# A nanobody against a MerR family regulator

The target is a MerR family transcriptional regulator from Chloroflexota, possibly a single domain of the full protein.

Target sequence: MYLTMQEVAELTGISAYTIRFYEKSGILPRIERSESGIRRFSEADVACLRYIADFKKTGMALEDIAPLIAEISRYGCILNKYEQGEATEQSVIKRYQLLREQQQRLLEQRENLDRMLAEVGRKLERYERHFAAQSALAASGASAKESIER

The binder is a nanobody of 126 residues.

Starting sequence: QVQLVESGGGLVQPGGSLRLSCAASGSNFRFSDMGWYRQAPGKQRELVAHITDQGGAIYADSVKGRFTISRDNAKNTVYLQMNSLKPEDTAVYYCNESSWGGGYLFGGLGGAGGSWGQGTQVTVSS

Backbone model:
Amino acid sequence: MYLTMQEVAELTGISAYTIRFYEKSGILPRIERSESGIRRFSEADVACLRYIADFKKTGMALEDIAPLIAEISRYGCILNKYEQGEATEQSVIKRYQLLREQQQRLLEQRENLDRMLAEVGRKLERYERHFAAQSALAASGASAKESIER
Amino acid sequence: QVQLVESGGGLVQPGGSLRLSCAASGSNFRFSDMGWYRQAPGKQRELVAHITDQGGAIYADSVKGRFTISRDNAKNTVYLQMNSLKPEDTAVYYCNESSWGGGYLFGGLGGAGGSWGQGTQVTVSS
Repeated sequence: MYLTMQEVAELTGISAYTIRFYEKSGILPRIERSESGIRRFSEADVACLRYIADFKKTGMALEDIAPLIAEISRYGCILNKYEQGEATEQSVIKRYQLLREQQQRLLEQRENLDRMLAEVGRKLERYERHFAAQSALAASGASAKESIER
Repeated sequence: QVQLVESGGGLVQPGGSLRLSCAASGSNFRFSDMGWYRQAPGKQRELVAHITDQGGAIYADSVKGRFTISRDNAKNTVYLQMNSLKPEDTAVYYCNESSWGGGYLFGGLGGAGGSWGQGTQVTVSS
């Protein structure tokens, strides 16, 4: 199944301008075109766009995202290129190191988020104790007032 | 393991409306794509509507403007509001869930690891 630029923009929330920029910059593989020249986006093209958006949410710069998209899409997988004689062992080692660095960055972000969640959880528990105390106080006040009037 | 339960199908007159629901259990629904497909007798299953984990949606041309897909992440439920129903909408409607939000659009046609419900019959007839 193929999608138009409009459908991809609606599906992903990425503007047509930005999608064209990603294609021009080489982050996306070249998008197929119909005989009339209209872009035909595949499911794989949409997946790349969704991965770019997800990696950007981590604060990662586009130059760091591009090699990840290449590996994930398999379009620029360096091991495939090496097996085809199109890449050197040195380029394989460099790509591996880049991927290890990105993995470590993501693991550190996960650890930081876990610490933040624990802190927010402790704060919420304190507020919940406060609200419980206020409800109990209101109930006691209502009960005491009722007893006095009787 | 993901389980999907469709409901809301039935018999309706042309021009009528139905609302299909699909409740998901055992899934990471918040991060899943959801879809509705349909299969009429003697025909291949076709996409009706697809909604991403972020709420982006696309529709088959035959239903644009008449059907609306939506999701409620708090209830782990996806909906299909079907308005202005026509006899050609008669089919078994299937809910689809992709366990991974990217790369597995259109579950039953190109996605690996997608999950399907049992289907609900929609019949549009006088």

Residues are numbered sequentially along each chain, without an antibody numbering scheme. The target's site is mostly helical, with hydrophobic and aromatic residues such as L3, L11, V46 and Y51 among the charged E7, E43, R50 and D54. All structures and outcomes here are computed, and none has been confirmed by experiment. Each trial edits the incumbent, the best design so far, and is compared with it.

## CDR2 beside target L11

Trial 1: Is there any binding penalty from T52N?

Result: Yes, a large predicted penalty. Binder T52 packs against target L11 and R50, whereas the asparagine variant has no reliable pose. Swapping threonine's compact branch for a polar amide may spoil that fit.

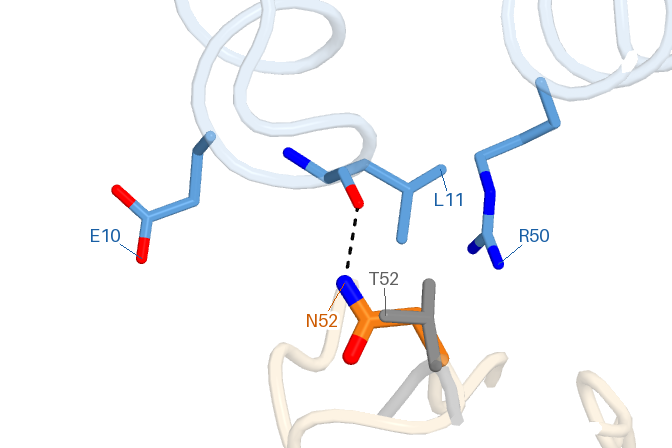
T52N near target E10, L11 and R50, with the old side chain gray, the new one orange and target residues blue, as in all close-ups. In every panel, a dashed line is a polar contact in that particular model; the description keeps to bonds found in a majority of the models.

Trial 2: Could you help me understand how I58S affects recognition of the target?

Result: Predicted recognition suffers badly. Binder I58 rests on target E7 and L11, and with serine the complex cannot be placed with confidence. A small polar group probably leaves this patch poorly covered.

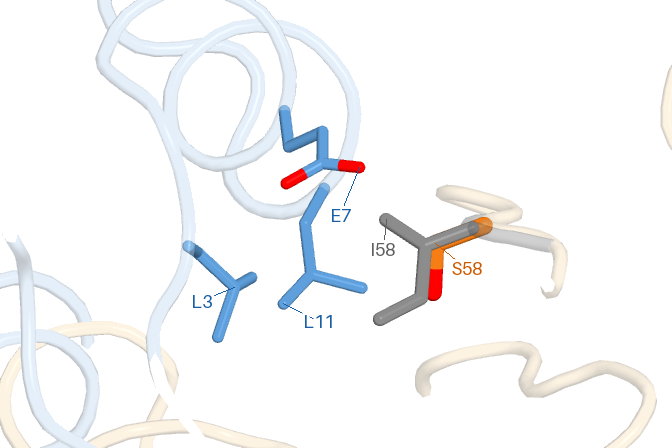
I58S laid onto the earlier pose, with target L3, E7 and L11.

Trial 3: Would T52K be a step backward?

Result: Yes, modelled binding worsens sharply. Threonine's packing on target L11 and R50 gives way to an uncertain pose. Lysine is long and would bring a positive charge close to R50, and either feature could be responsible.

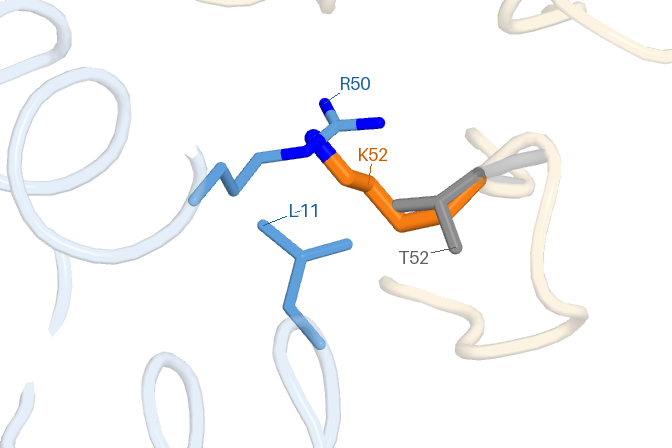
T52K laid onto the earlier pose, with target L11 and R50.

## Packing across CDR2 and CDR3

Trial 4: Is binding gained or reduced with W100Y, in CDR3?

Result: Gained, by prediction, and this variant becomes the incumbent. Binder W100 packs on target Y51. Tyrosine keeps that contact, extends to A47 and R50, and hydrogen bonds to D54, which suggests that a smaller ring with a polar tip suits this spot. Meanwhile, binder F106 takes over from L105 against target L11.

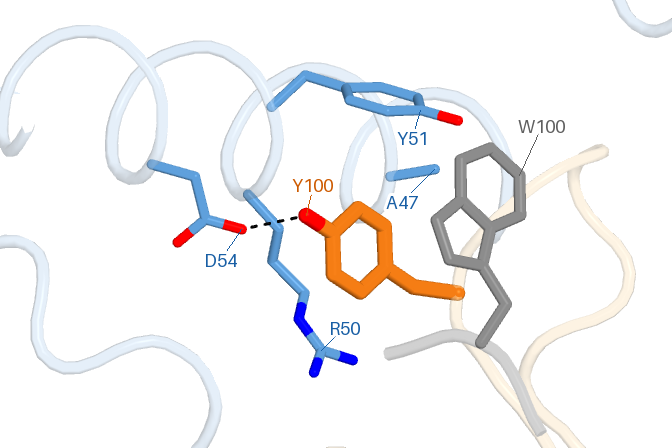
W100Y, with the old binder laid onto the new pose, beside target A47, R50, Y51 and D54.

Trial 5: Does I58L carry a binding penalty?

Result: None is predicted, and no bonus either, so the incumbent stays. Binder I58 now lies against target L3, E7 and L11, and leucine keeps L3 and E7 while giving up L11. Given the serine result, hydrophobic bulk seems to matter more here than exact shape.

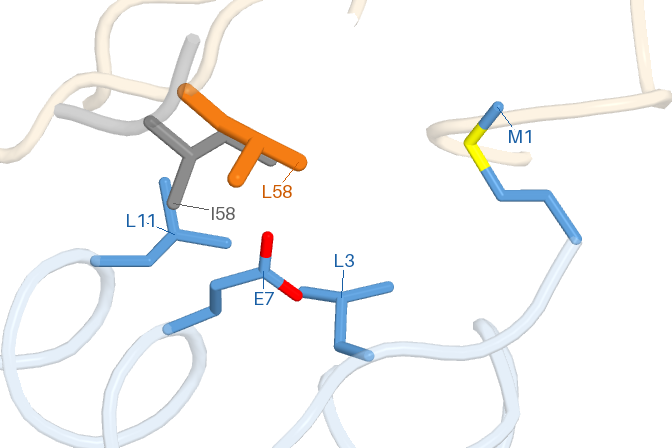
I58L near target M1, L3, E7 and L11.

Trial 6: How do I58L and the CDR3 edit L105T together affect recognition?

Result: Predicted recognition improves, and both edits are carried forward. Binder L58 again keeps target L3 and E7 but loses L11. Binder L105 packs on target E43 and V46, with a backbone hydrogen bond to E43, while threonine makes no lasting contact. Binder F106 also leaves target M1 and L3.

These losses do not explain the gain. Since I58L alone is neutral, L105T or the pairing is the likely source, but L105T is not tried by itself.

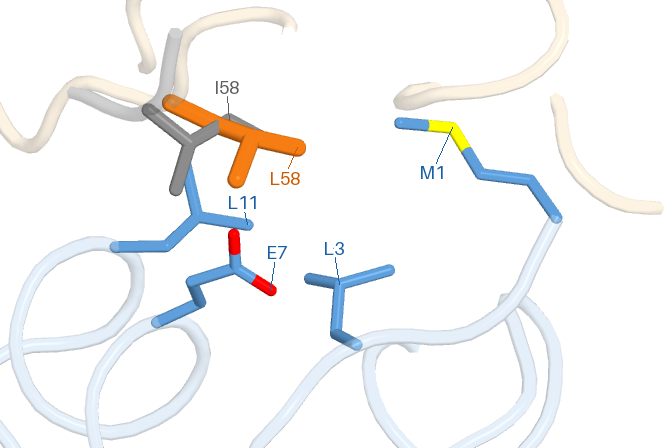
The I58L edit of this pair, near target M1, L3, E7 and L11.

Trial 7: Would G56L, in CDR2, set the binder back?

Result: Yes, predicted binding is much worse. Binder G56 only grazes target E10 and L11, and leucine leaves no dependable pose. There may be no room for so large a side chain, or the loop may need glycine's backbone freedom.

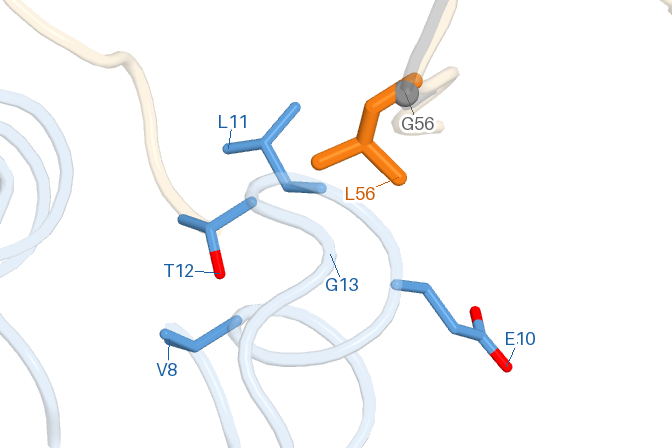
G56L laid onto the earlier pose, with target V8, E10, L11, T12 and G13.

## CDR3 along the target's helices

Trial 8: Does G101M raise or lower binding?

Result: It raises predicted binding, giving a new incumbent. Binder G101 just brushes target Y51, whereas methionine packs against it. A flexible, sulfur-containing chain is a plausible partner for an aromatic ring. Binder Y100 also settles against target A47, and F106 regains L3.

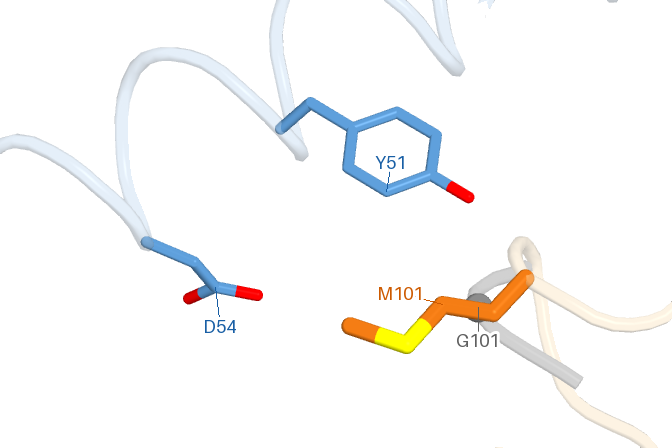
G101M beside target Y51 and D54.

Trial 9: Any binding penalty from Y100G?

Result: Yes, the modelled penalty is heavy. Binder Y100 packs on target A47, R50 and Y51 and hydrogen bonds to D54, and glycine preserves none of this. Binder Y104 picks up target R50 and binder L109 picks up E43, but these apparently cannot replace the lost anchor.

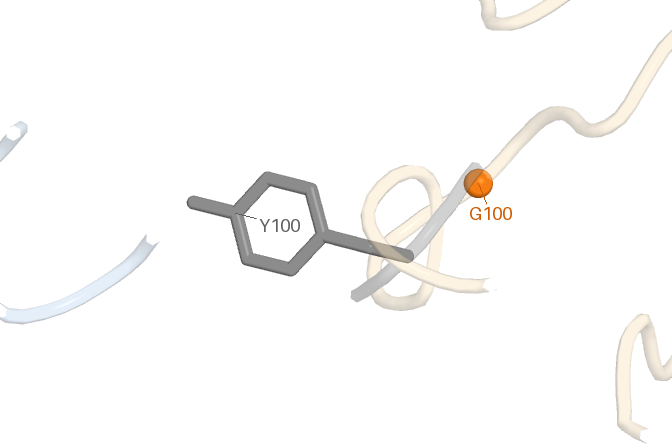
Y100G, with the old binder laid onto the new pose and no target residue close enough to draw.

Trial 10: I wonder what G107S does to recognition of the target?

Result: Predicted recognition looks essentially the same, and the edit is not kept. Binder G107 skims target M1 and E43, while serine forms a backbone hydrogen bond to E43. The bond may simply replace one with water, for little net benefit.

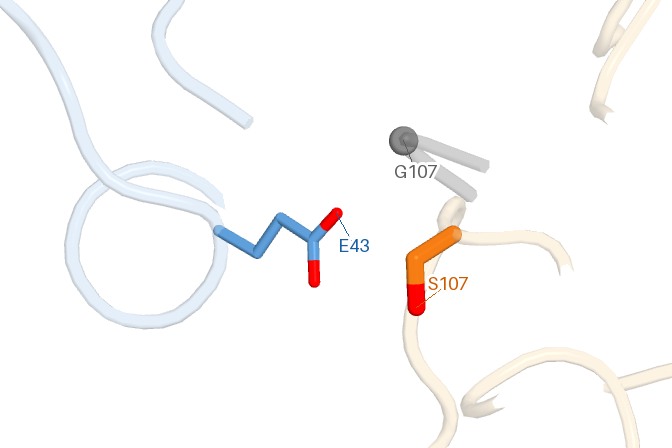
G107S, with the old binder laid onto the new pose, beside target E43.

## Around target R50 and E43

Trial 11: Would T52L be a step backward?

Result: Yes, computed binding falls steeply. Leucine packs on target L11 and R50 just as threonine does, and binder L58 even gains target M1, so the contacts do not account for the loss. Shape may matter, since leucine branches farther from the backbone than threonine.

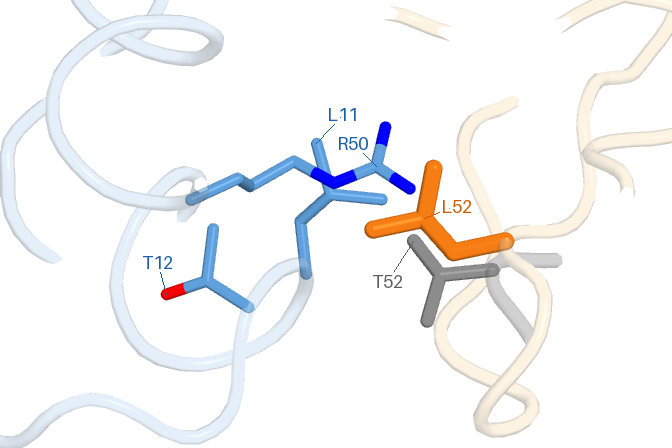
T52L near target L11, T12 and R50.

Trial 12: Is binding gained or reduced with T52I?

Result: Neither; predicted binding is about unchanged, and threonine stays. Isoleucine keeps the packing on target L11 and R50. Like threonine, and unlike asparagine, lysine or leucine, it branches at the beta carbon, next to the backbone. That shape appears to count for more than threonine's hydroxyl.

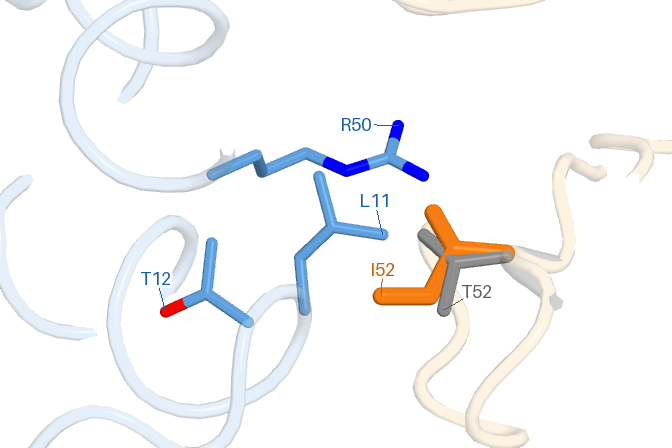
T52I near target L11, T12 and R50.

Trial 13: Is there a binding cost to G110N, in CDR3?

Result: No cost is predicted, nor any bonus, so the incumbent stands. Binder G110 has no consistent contact, and asparagine only just reaches target E43. The position probably lies too far toward the rim for this edit to matter.

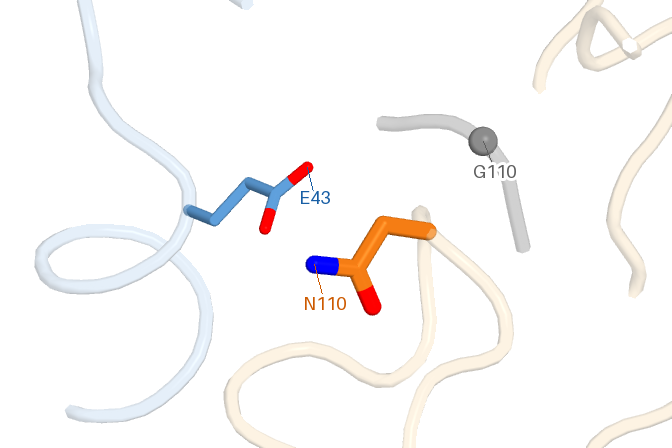
G110N, with the old binder laid onto the new pose, near target E43.

## CDR2 and CDR3 across the site

Trial 14: What is the effect of L58I with Y100G on recognition?

Result: Predicted recognition suffers greatly. Binder I58 adds target L11 to L3 and E7, but G100 loses all of tyrosine's packing and its bond to D54. Binder M101 comes off target Y51 and F106 off L3, while Y104 gains R50. Y100G is very damaging alone, so it probably drives this loss too.

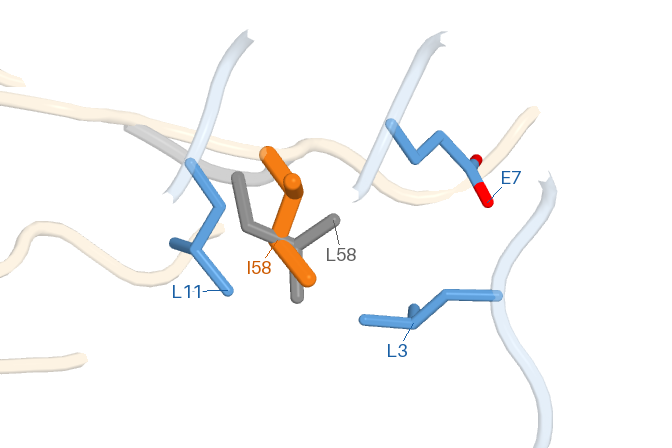
The L58I edit of this pair, near target L3, E7 and L11.

Trial 15: Would T52I with D53Y, both in CDR2, be a step backward?

Result: No, the prediction is more like standing still, and neither edit is kept. Binder I52 retains target L11 and R50. Binder D53 forms a salt bridge with target R50, which tyrosine trades for a hydrogen bond to D54. As T52I alone is neutral, the trade looks roughly even.

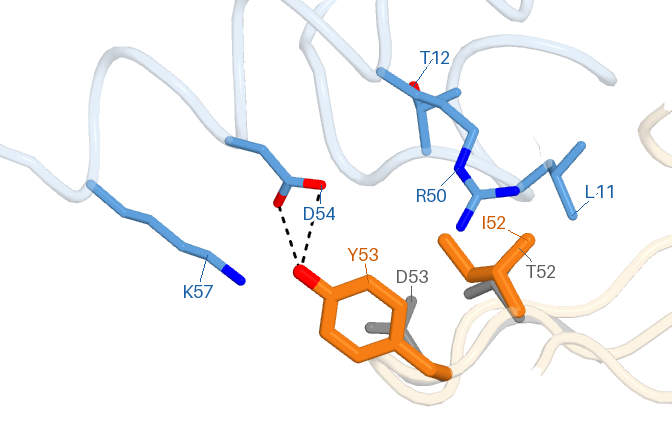
T52I and D53Y near target L11, T12, R50, D54 and K57.

Trial 16: Is binding gained or reduced with G107D?

Result: Greatly reduced, according to the prediction. Glycine's light touch on target M1 and E43 is replaced by a pose too uncertain to interpret. Since serine is tolerated here, aspartate's negative charge beside E43 is a likely cause, though its extra size may contribute.

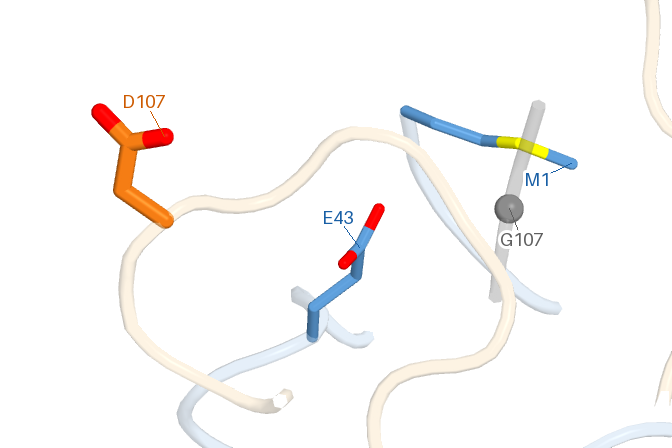
G107D laid onto the earlier pose, with target M1 and E43.

Trial 17: Any binding penalty from combining T52I and G107S?

Result: Yes, a penalty is predicted, although each edit is neutral alone. Binder I52 holds target L11 and R50, and S107 again turns a faint contact with E43 into a backbone hydrogen bond. Binder F106 gains its own backbone bond to E43 but loses target L11. That lost hydrophobic packing may outweigh the new bonds.

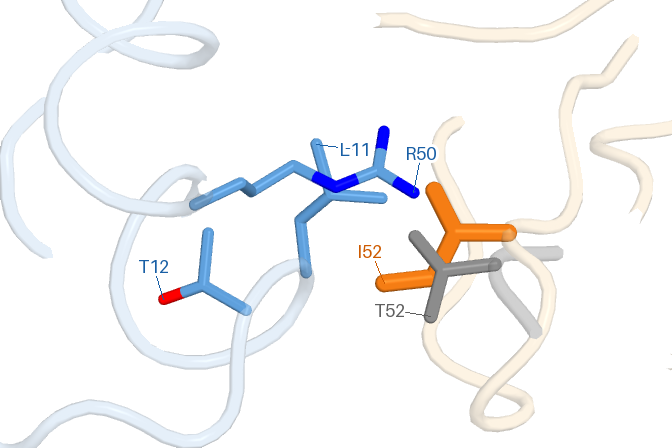
The T52I edit of this pair, near target L11, T12 and R50.

Trial 18: Could you explain how T52E with F106H affects recognition?

Result: Predicted recognition drops a long way. In the incumbent, binder T52 packs on target L11 and R50, and F106 on L3, L11, E43 and V46. The variant has no trustworthy pose. Glutamate lacks the beta branch and histidine is more polar than phenylalanine, but the two effects cannot be separated.

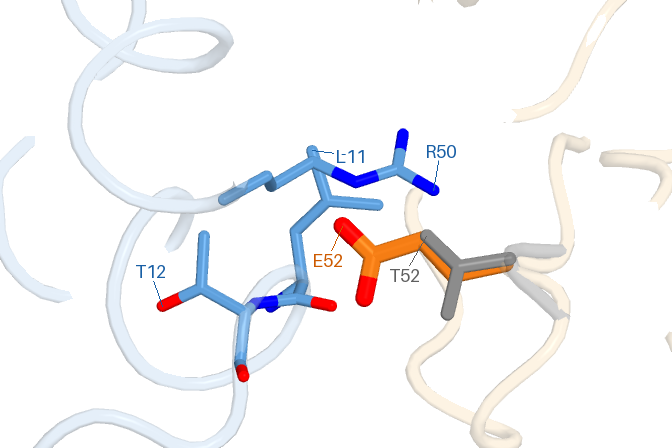
The T52E edit of this pair, laid onto the earlier pose, with target L11, T12 and R50.

## The whole interface

The best design is the incumbent from trial 8, carrying I58L, W100Y, G101M and L105T. Its predicted binding is far better than that of the starting design, and the modelled interface is moderately confident.

Final sequence: QVQLVESGGGLVQPGGSLRLSCAASGSNFRFSDMGWYRQAPGKQRELVAHITDQGGALYADSVKGRFTISRDNAKNTVYLQMNSLKPEDTAVYYCNESSYMGGYTFGGLGGAGGSWGQGTQVTVSS

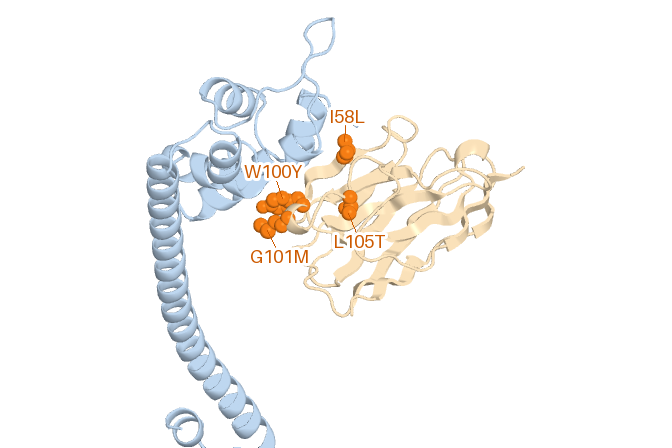
The final complex, with the target pale blue, the binder pale orange and side chains that differ from the start as orange spheres.

## What this target wants

The predictions favor tyrosine at binder position 100, packing on target A47, R50 and Y51 and hydrogen bonding to D54, with methionine at 101 also covering Y51. At binder 52 they favor a beta-branched residue, threonine or isoleucine, against target L11 and R50. At binder 58, leucine or isoleucine suits target L3 and E7. Threonine at binder 105 is favored alongside L58, for reasons the contacts leave unclear.

Binder F106 spans target L3, L11, E43 and V46 and looks worth keeping, though it is never changed alone. Binder D33 and D53 form salt bridges with target R50, and framework K64 forms one with E7, which also lies near the like-charged binder D61. Of these charged binder residues only D53 is varied, and it appears replaceable by tyrosine.

On the binder, the predictions argue against asparagine, lysine or leucine at 52, leucine in place of G56, serine at 58, glycine at 100 and aspartate at 107. They also caution against assuming that neutral edits stay neutral together, as T52I with G107S shows.